The antibody Fv considered here covers a surface made mostly of loops on a soluble lytic murein transglycosylase-like protein from Nitrobacteraceae. Arginines and an exposed phenylalanine dominate one part of this surface, while the adjoining part offers asparagines and backbone groups available for hydrogen bonding. All structures and binding effects described here come from computation, not measurement.

Target sequence: MKRLISAVAIAAVMGTSLPAFGSDIRSIIDAAADAQGIPRALAHAVVKVESNYNCRLRGRAGERGIMQVKPATAREVGVTGNLFDCATGARAGMAYLRLAISRGGSGCAGVSLYQRGVYARPRCTAYGQKVMRAFAAMH

Starting antibody: VH: QVQLVQSGAEVKKPGASVKVSCKAFGYTFTDYFIHWVRQAPGQGLEWVGWILPEDGITNYAQKFQGRVTMTRDTSISTAYMELSRLRSDDTAVYYCAREDYDDDNSAYFAYWGQGTMVTVSS VL: DIQMTQSPSSVSASVGDRVTIACRASQSISKYLNWYQQRPGKAPQLLIYAASSLQSGVPSRFSGSGSGTDFTLTINSLQPEDFATYYCQQSIGSHITFGGGTKLEIK

Predicted starting complex, target first:
């Protein structure tokens, strides 16, 4: 089984607080996307729509940071720390986006789950259309 | 009518601590980050950190980690910055500023306190 | 942290001159660059946000331009009240950073 082996290796990455992770917001997004197997262009499209790259953005419903993650959502995906930190916020948001894509695919319906919640019935919404248009402009 | 009013000037000896206050008027205090910025005489602006008054979460510049503590009291709409183990090079004017956003989520400091002079001398 | 490099550190100019101040970021900050004016003994005042948007009440002789890493503040037809120090500031990262400042002196 693939999971058995994988545990691993990857835990090794935990020692990688390298300057590259802390020095460039776009590099931070790319690293978080790669860690979740999310296409970089799609990750950037979601970031653009959620915060326009603002790491300190607060949403009206308690969303925080570059990917507008609620504290409860961060806990659900196992991310601790300050969601207004660019790297922490990106890591939490990409983990949640992975769940959304796993449930609804990488098109409009799956991306819409990022806003609607990953347990909702997949459905293409205005939010998902906005992200997919931003994604197309980045290809 | 957004206004930030800071506490008065302080004279301290090396090794002491100072606590500067910033009282907010004319808006919902918990909705906006408060930043602290200092300026040594004849020098530029240096960011110290921020606090979000809603839940008290903070972020400090690396230079001040371990010496600065930012707090707030939401019942009186007041933010505080405490700097410990003062040195002569901590002599500066300390400003608080509110972070605002435009429709494209660009952040900027449109409202500043009047500044608090902190003098550290032996 | 994102380093902000401002130049020149000081400039002397006459009333009526056009003055240009440069600011460079150590990494792309898109349009998230602000400019502040600080007169002696006063708190900084916002002039320009988002690289080129003029704050309410700021005279139109002030303009900002740039995106990515290179930004410019321009003052057309310098006035006596423009004697001040000018700071750029990035506003996108986890930590805020300012440029070192440019002191504008009127001849």

Residues are numbered sequentially along each chain, and antibody positions are marked heavy or light. At the start, target Arg56 lies between the two antibody chains, forming a salt bridge with heavy Glu99 and hydrogen bonds with the backbone of light Ser91 and Gly93. Heavy Phe33, Trp50, Leu52 and Ile57 gather around target Phe84, while heavy Glu54 and Asp55 pair with target Arg58 and Arg64. Each variant is made from, and compared with, the best design so far, called the parent sequence.

## Variant 1: heavy 52

Mutating heavy leucine 52 to isoleucine has a strongly negative predicted effect. The leucine rests against target Arg58 and Phe84, whereas the variant cannot be placed reliably on the target. The two side chains are isomers, but isoleucine branches closer to the backbone, so this site probably depends on shape as well as hydrophobicity. Leucine stays.

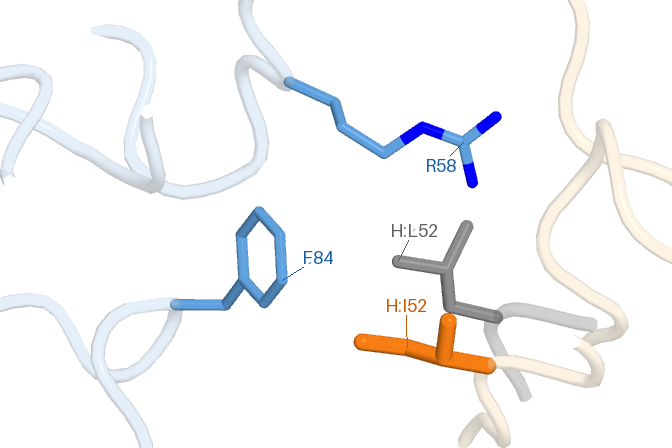
Heavy leucine 52 to isoleucine, with the old side chain in gray, the new one in orange, and target Arg58 and Phe84 in blue. These views use one predicted model apiece and draw its polar contacts as dashes; only those that persist from model to model count as bonds in the text.

## Variant 2: heavy 30 and 33

With heavy threonine 30 to aspartate and heavy phenylalanine 33 to asparagine, the modelled interface deteriorates. Heavy position 30 keeps its hydrogen bond to target Arg58, which uses the antibody backbone. Heavy Phe33 lies against target Arg56, Arg58 and Phe84, but asparagine only grazes the first of these. Heavy Ile57 also loses contact with target Asn82, while heavy Tyr101 gains contact with target Leu57. Losing the broad aromatic face is the likelier cause, although the mutations are not separated. Neither is kept.

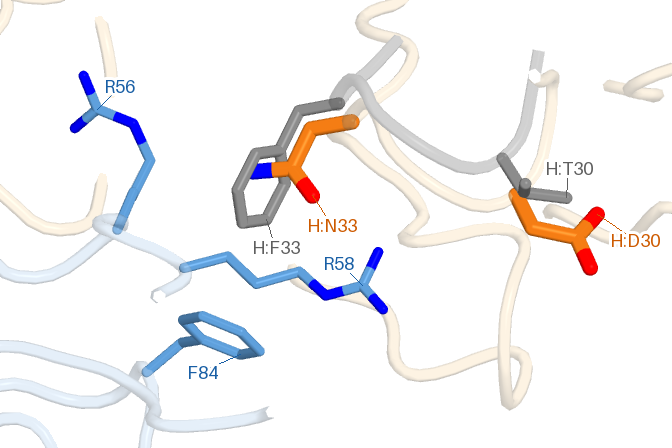
Heavy phenylalanine 33 to asparagine and threonine 30 to aspartate, beside target Arg56, Arg58 and Phe84.

## Variant 3: heavy 33 and light 94

Combining heavy phenylalanine 33 to asparagine with light serine 94 to alanine gives a much poorer predicted binder. In the parent sequence, light Ser94 hydrogen-bonds to the backbone of target Cys86, and alanine has no hydroxyl for that job. No dependable binding arrangement emerges, perhaps because both chains give up a point of attachment at once. The parent sequence stands.

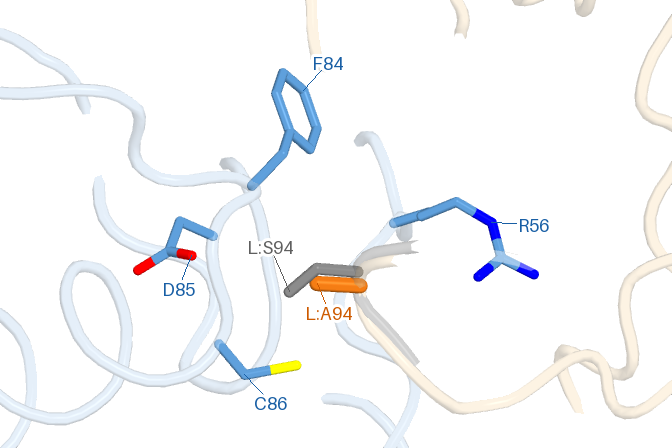
Light serine 94 to alanine, with target Arg56, Phe84, Asp85 and Cys86.

## Variant 4: light 95

Light histidine 95 to arginine is expected to enhance affinity. Neither side chain makes a persistent contact with the target, so the contacts do not explain the gain. An indirect effect on CDR-L3 is plausible, since neighboring residues of that loop engage target Arg56 and Cys86. Light Arg95 joins the parent sequence.

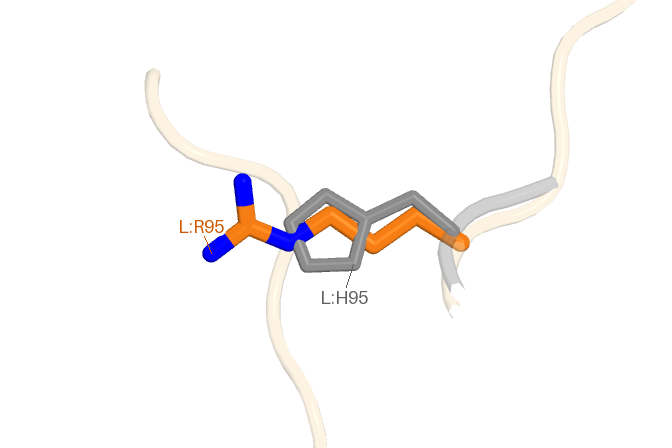
Light histidine 95 to arginine, with the earlier antibody laid onto the new pose and no target residue near enough to draw.

## Variant 5: heavy 105 and light 32

The variant carrying heavy asparagine 105 to isoleucine and light tyrosine 32 to glutamate underperforms severely in silico. Heavy Asn105 normally touches target Leu57 and bonds through its own backbone to target Asn54, while light Tyr32 leans on target Asn52. The variant's placement is too uncertain to assign new contacts. A branched side chain could disturb CDR-H3, and a carboxylate could be a poor substitute for the ring. Both mutations are dropped.

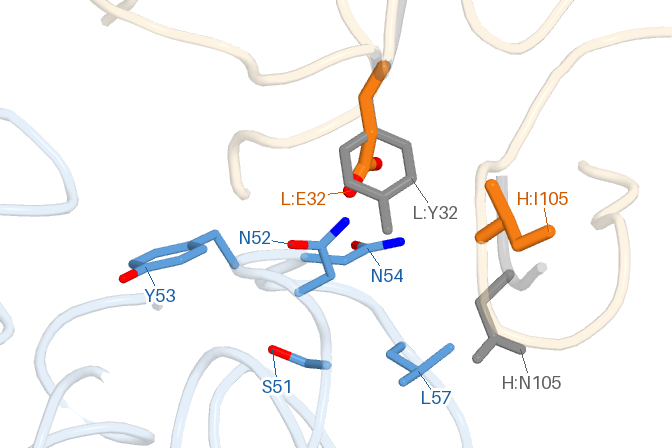
Heavy asparagine 105 to isoleucine and light tyrosine 32 to glutamate, laid onto the parent pose near target Asn52, Asn54 and Leu57.

## Variant 6: heavy 33 and 55

Heavy phenylalanine 33 to leucine, together with heavy aspartate 55 to serine, is expected to reduce affinity greatly. In the parent sequence, the ring meets target Arg58 and Phe84, and the aspartate forms a salt bridge with target Arg64. Leucine lacks the flat aromatic face, and serine lacks the charge. Either loss might explain why the model finds no convincing complex, and neither mutation is retained.

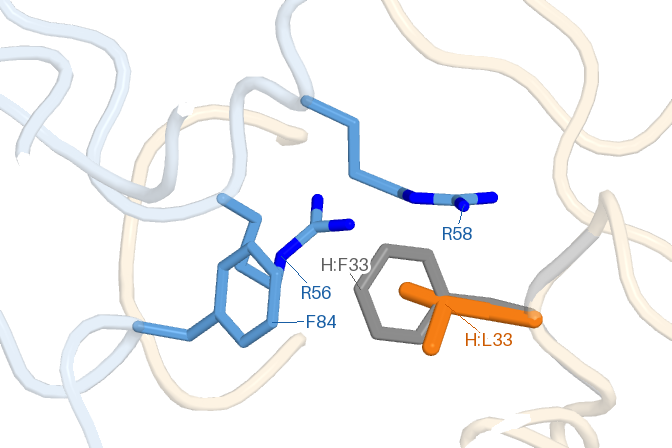
Heavy phenylalanine 33 to leucine, superimposed on the parent pose with target Arg56, Arg58 and Phe84.

## Variant 7: light 92

For light isoleucine 92 to tyrosine, the predicted effect is roughly neutral. Tyrosine preserves contact with target Ile25 but gives up contact with target Tyr53 and a backbone-to-backbone hydrogen bond with target Cys55. Light Gln27 also loses its bond to target Ile25. In exchange, heavy Glu99 settles against target Arg56, and heavy Asp104 and Asn105 gain hydrogen bonds to target Asn52 and Ser51, respectively. These changes seem to cancel, and isoleucine remains.

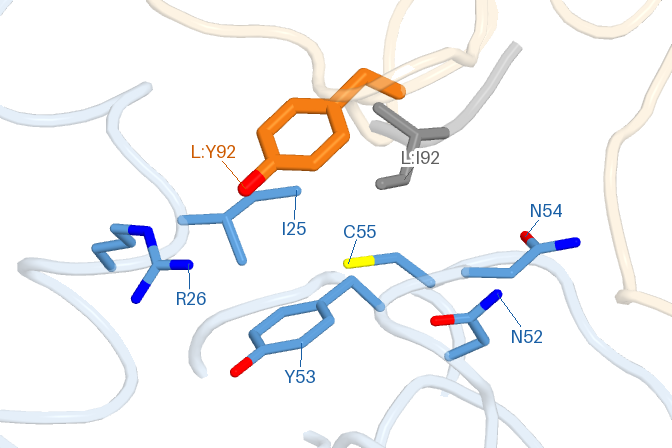
Light isoleucine 92 to tyrosine, near target Ile25, Tyr53 and Cys55.

## Variant 8: light 31 and 32

The modelled interface improves with light lysine 31 to asparagine and light tyrosine 32 to lysine. Light position 31 has no lasting target contact in either form. Where light Tyr32 simply rests on target Asn52, the flexible lysine donates a hydrogen bond to that residue's backbone. The backbone of heavy Asp104 also bonds to target Asn52, and heavy Asn105 reaches target Ser51. Meanwhile, backbone bonds from heavy Asp31 to target Arg58 and from light Ile92 to target Cys55 disappear. A closer fit around target Asn52 may outweigh those losses, and both mutations are carried forward.

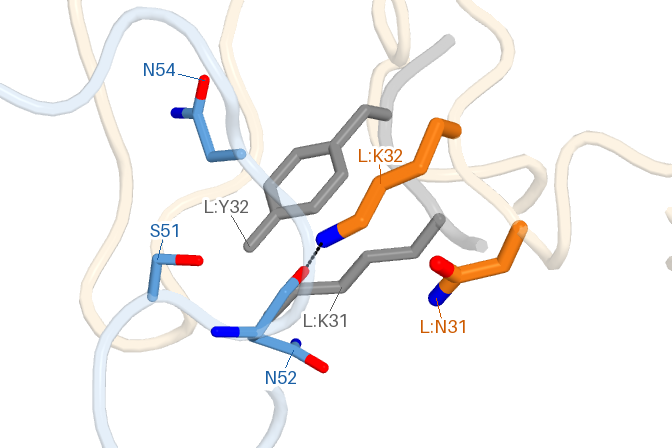
Light tyrosine 32 to lysine and lysine 31 to asparagine, with target Ser51, Asn52 and Asn54.

## Variant 9: heavy 30 and 105

Heavy threonine 30 to tyrosine plus heavy asparagine 105 to aspartate yields a far poorer predicted binder. The contacts offer no explanation: heavy position 30 still skims target Arg58, and heavy Asp105 keeps the interactions with target Ser51, Asn54 and Leu57. One possibility is electrostatic, because the new charge enters an already acidic CDR-H3 near target Glu50. The tyrosine could also contribute, and both are discarded.

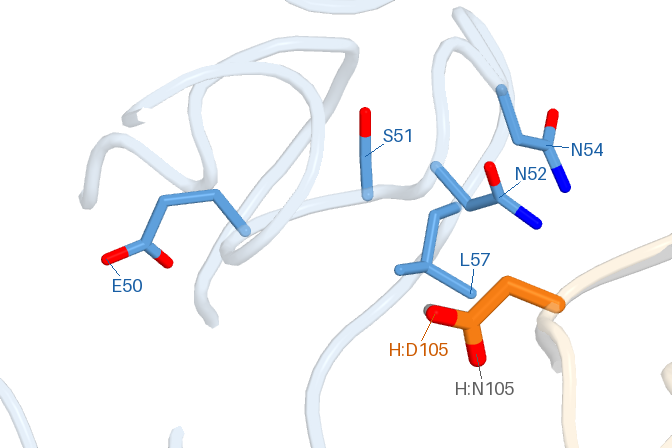
Heavy asparagine 105 to aspartate, among target Glu50, Ser51, Asn54 and Leu57.

## Variant 10: heavy 107 and light 96

The predicted effect of heavy alanine 107 to arginine with light isoleucine 96 to alanine is strongly negative. Both original residues lightly brush target Arg56, and heavy Ala107 also approaches target Asn54. The variant has no well-defined position on the target. A bulky cation could crowd and repel target Arg56, while shortening light Ile96 could remove support beside it. The parent sequence is unchanged.

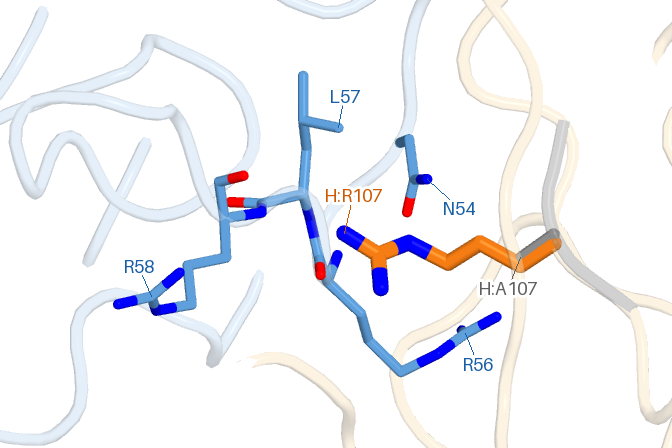
Heavy alanine 107 to arginine, laid onto the parent pose beside target Asn54, Arg56, Leu57 and Arg58.

## Variant 11: heavy 105 and light 94

When heavy asparagine 105 to aspartate accompanies light serine 94 to leucine, the modelled interface deteriorates sharply. Heavy Asn105 lies along target Ser51, Asn54 and Leu57, and light Ser94 sits just within reach of target Cys55, Arg56, Phe84, Asp85 and Cys86. The new complex is too uncertain to interpret. Leucine may be too large for such close surroundings, but the aspartate also appears in variant 9 and remains a suspect. Neither is adopted.

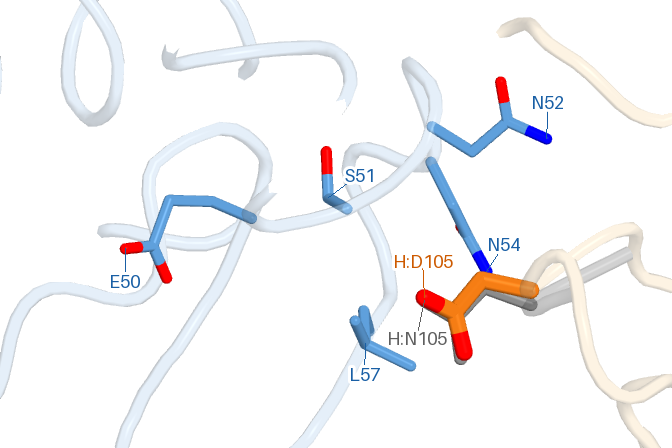
Heavy asparagine 105 to aspartate, with target Glu50, Ser51, Asn52, Asn54 and Leu57.

## Variant 12: heavy 52 and light 32

Heavy leucine 52 to asparagine and light lysine 32 to isoleucine together underperform in silico. The asparagine retains only a marginal hold on target Arg58 and Phe84. The isoleucine touches target Asn52, but its side chain cannot hydrogen-bond. Heavy Thr30, Phe33 and Glu54 gain contacts with target Arg58, yet heavy Glu54 loses a salt bridge to target Arg64, and heavy Tyr101 loses its bond to the backbone of target Arg56. Both mutations plausibly mismatch the local polarity, and the parent sequence stays.

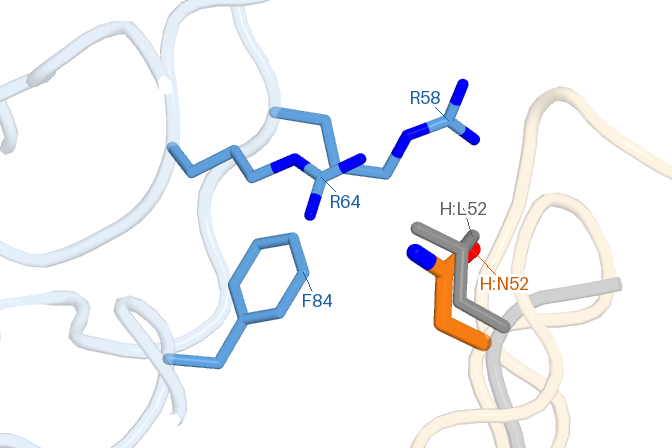
Heavy leucine 52 to asparagine, facing target Arg58, Arg64 and Phe84.

## Variant 13: heavy 33 and 107

Pairing heavy phenylalanine 33 to tyrosine with heavy alanine 107 to serine is expected to reduce affinity substantially. The tyrosine keeps the ring contacts with target Arg56 and Phe84, and each new hydroxyl hydrogen-bonds to target Arg56, the tyrosine's to its backbone. Heavy Asp31 regains its backbone bond to target Arg58, while the salt bridge from heavy Glu54 to target Arg64 is lost.

These contacts do not readily account for so large a decline. A buried hydroxyl must shed water, and the new bonds may fail to repay that cost. Both mutations are left behind.

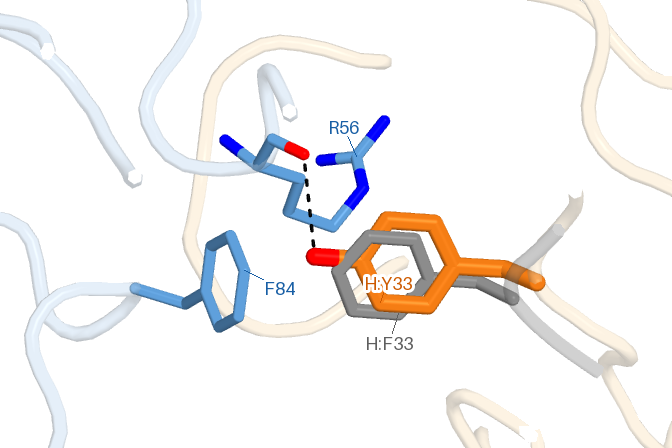
Heavy phenylalanine 33 to tyrosine, beside target Arg56 and Phe84.

## Variant 14: light 94

On its own, light serine 94 to alanine makes a much poorer predicted binder. Both residues make only glancing contact with target Cys55, Arg56, Phe84, Asp85 and Cys86, leaving the result unexplained by contacts. The mutation does isolate the hydroxyl, however. Its bond to the backbone of target Cys86 in the starting model suggests a role in securing CDR-L3. Serine is retained.

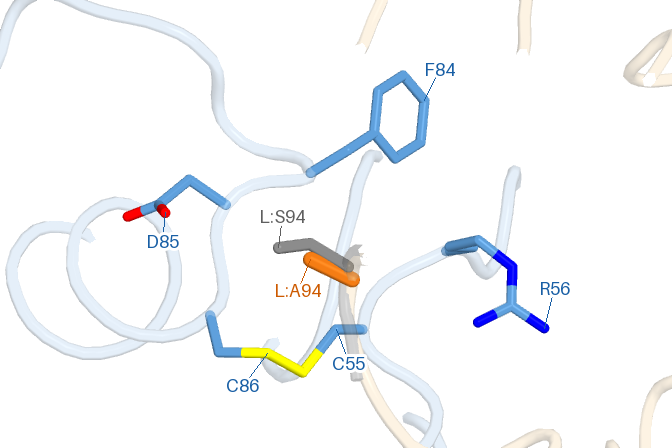
Light serine 94 to alanine, surrounded by target Cys55, Arg56, Phe84, Asp85 and Cys86.

## Variant 15: heavy 106 and light 32

With heavy serine 106 to threonine and light lysine 32 to histidine, the variant outperforms the parent sequence in silico by a wide margin. Histidine preserves the hydrogen bond to the backbone of target Asn52 and adds ring contacts with target Asn52 and Asn54. Heavy Thr106 just reaches those same asparagines, where serine has no consistent contact. The backbone bond between light Ile92 and target Cys55 also returns. A compact polar ring may suit this site by bonding and packing at once, though the threonine's share is unknown. Both enter the parent sequence.

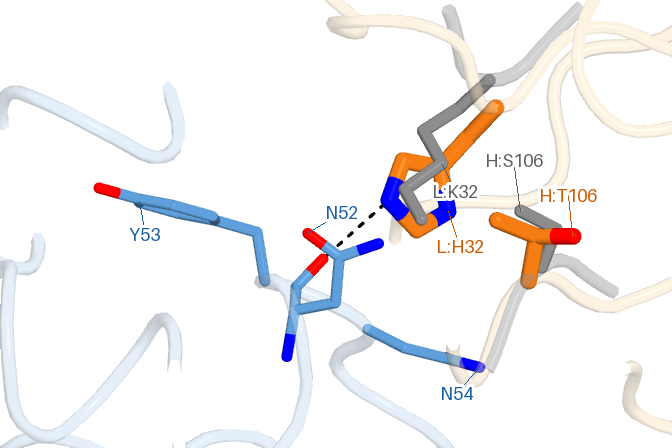
Light lysine 32 to histidine and heavy serine 106 to threonine, with target Asn52, Tyr53 and Asn54.

## Variant 16: light 27 and 93

Light glutamine 27 to isoleucine with light glycine 93 to glutamine has a negative predicted effect. Light Ile27 still touches target Asp24 but loses the hydrogen bond to the backbone of target Ile25. Light Gln93 keeps its backbone bond to target Arg56 and adds contact with target Cys86. However, light Ser94 no longer bonds to that cysteine, and light His32 loses its packing against target Asn52. The added bulk apparently does not make up for these losses, and neither mutation is kept.

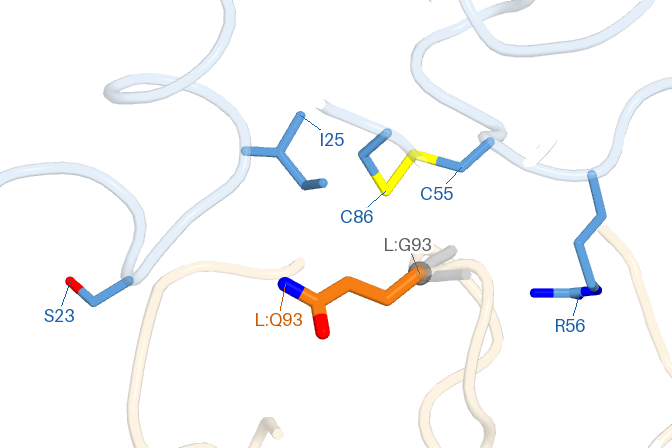
Light glycine 93 to glutamine, near target Ile25, Cys55, Arg56 and Cys86.

## Variant 17: light 32 and 94

After light histidine 32 to tyrosine and light serine 94 to alanine, the modelled interface deteriorates greatly. Tyrosine keeps the bond to the backbone of target Asn52 and the contact with target Asn54, but its ring now meets target Phe21 in place of Asn52. Alanine loses the bond to target Cys86 and only brushes target Arg56. Bonds from light Gln27 to target Ile25 and from light Ile92 to target Cys55 vanish too. Given variant 14, the alanine could explain much of the decline. The parent sequence stands.

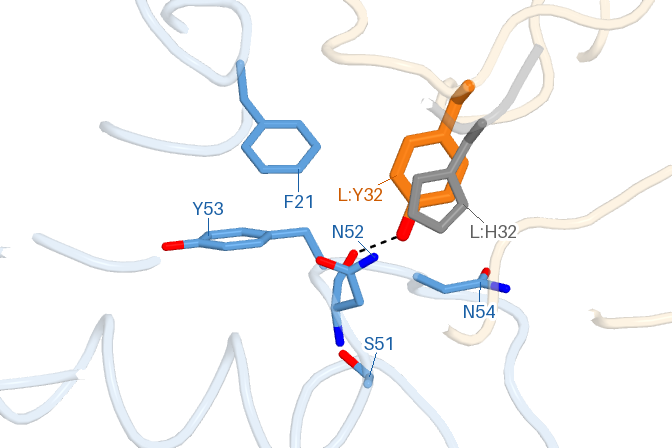
Light histidine 32 to tyrosine, with target Phe21, Asn52 and Asn54.

## The resulting antibody and its interface

Variant 15 is the best design overall, a far better predicted binder than the start, with a confidently modelled interface. It carries heavy serine 106 to threonine, light lysine 31 to asparagine, light tyrosine 32 to histidine and light histidine 95 to arginine.

Final antibody: VH: QVQLVQSGAEVKKPGASVKVSCKAFGYTFTDYFIHWVRQAPGQGLEWVGWILPEDGITNYAQKFQGRVTMTRDTSISTAYMELSRLRSDDTAVYYCAREDYDDDNTAYFAYWGQGTMVTVSS VL: DIQMTQSPSSVSASVGDRVTIACRASQSISNHLNWYQQRPGKAPQLLIYAASSLQSGVPSRFSGSGSGTDFTLTINSLQPEDFATYYCQQSIGSRITFGGGTKLEIK

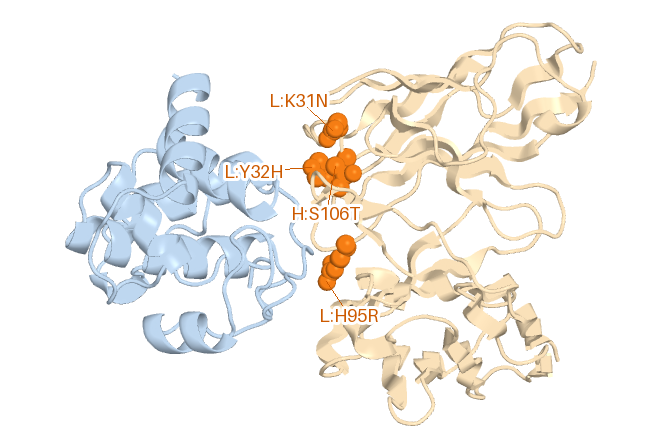
The whole final complex, with the target in pale blue, the antibody in pale orange, and side chains that differ from the start as orange spheres.

The predictions favor a hydrophobic cluster around target Phe84, built from heavy Phe33, Trp50, Leu52 and Ile57, with acidic partners for the nearby arginines. In the final model, heavy Glu99 pairs with target Arg56, heavy Asp31 and Glu54 with target Arg58, and heavy Glu54 and Asp55 with target Arg64.

They also favor polar side chains that reach the target's backbone, namely light Gln27, His32 and Ser94 and heavy Tyr101, with the most direct evidence for the small hydroxyl of light Ser94. Light Ile92 and a neutral heavy Asn105 add packing and backbone bonds. Light His32 is favored together with heavy Thr106, and light Arg95 seems to help indirectly.

The models argue most clearly against isoleucine at heavy 52 and alanine at light 94. From paired mutations, they also caution against replacing heavy Phe33 or Asn105, enlarging heavy Ala107 or light Gly93 or Ser94, and putting an acidic or aliphatic residue at light 32.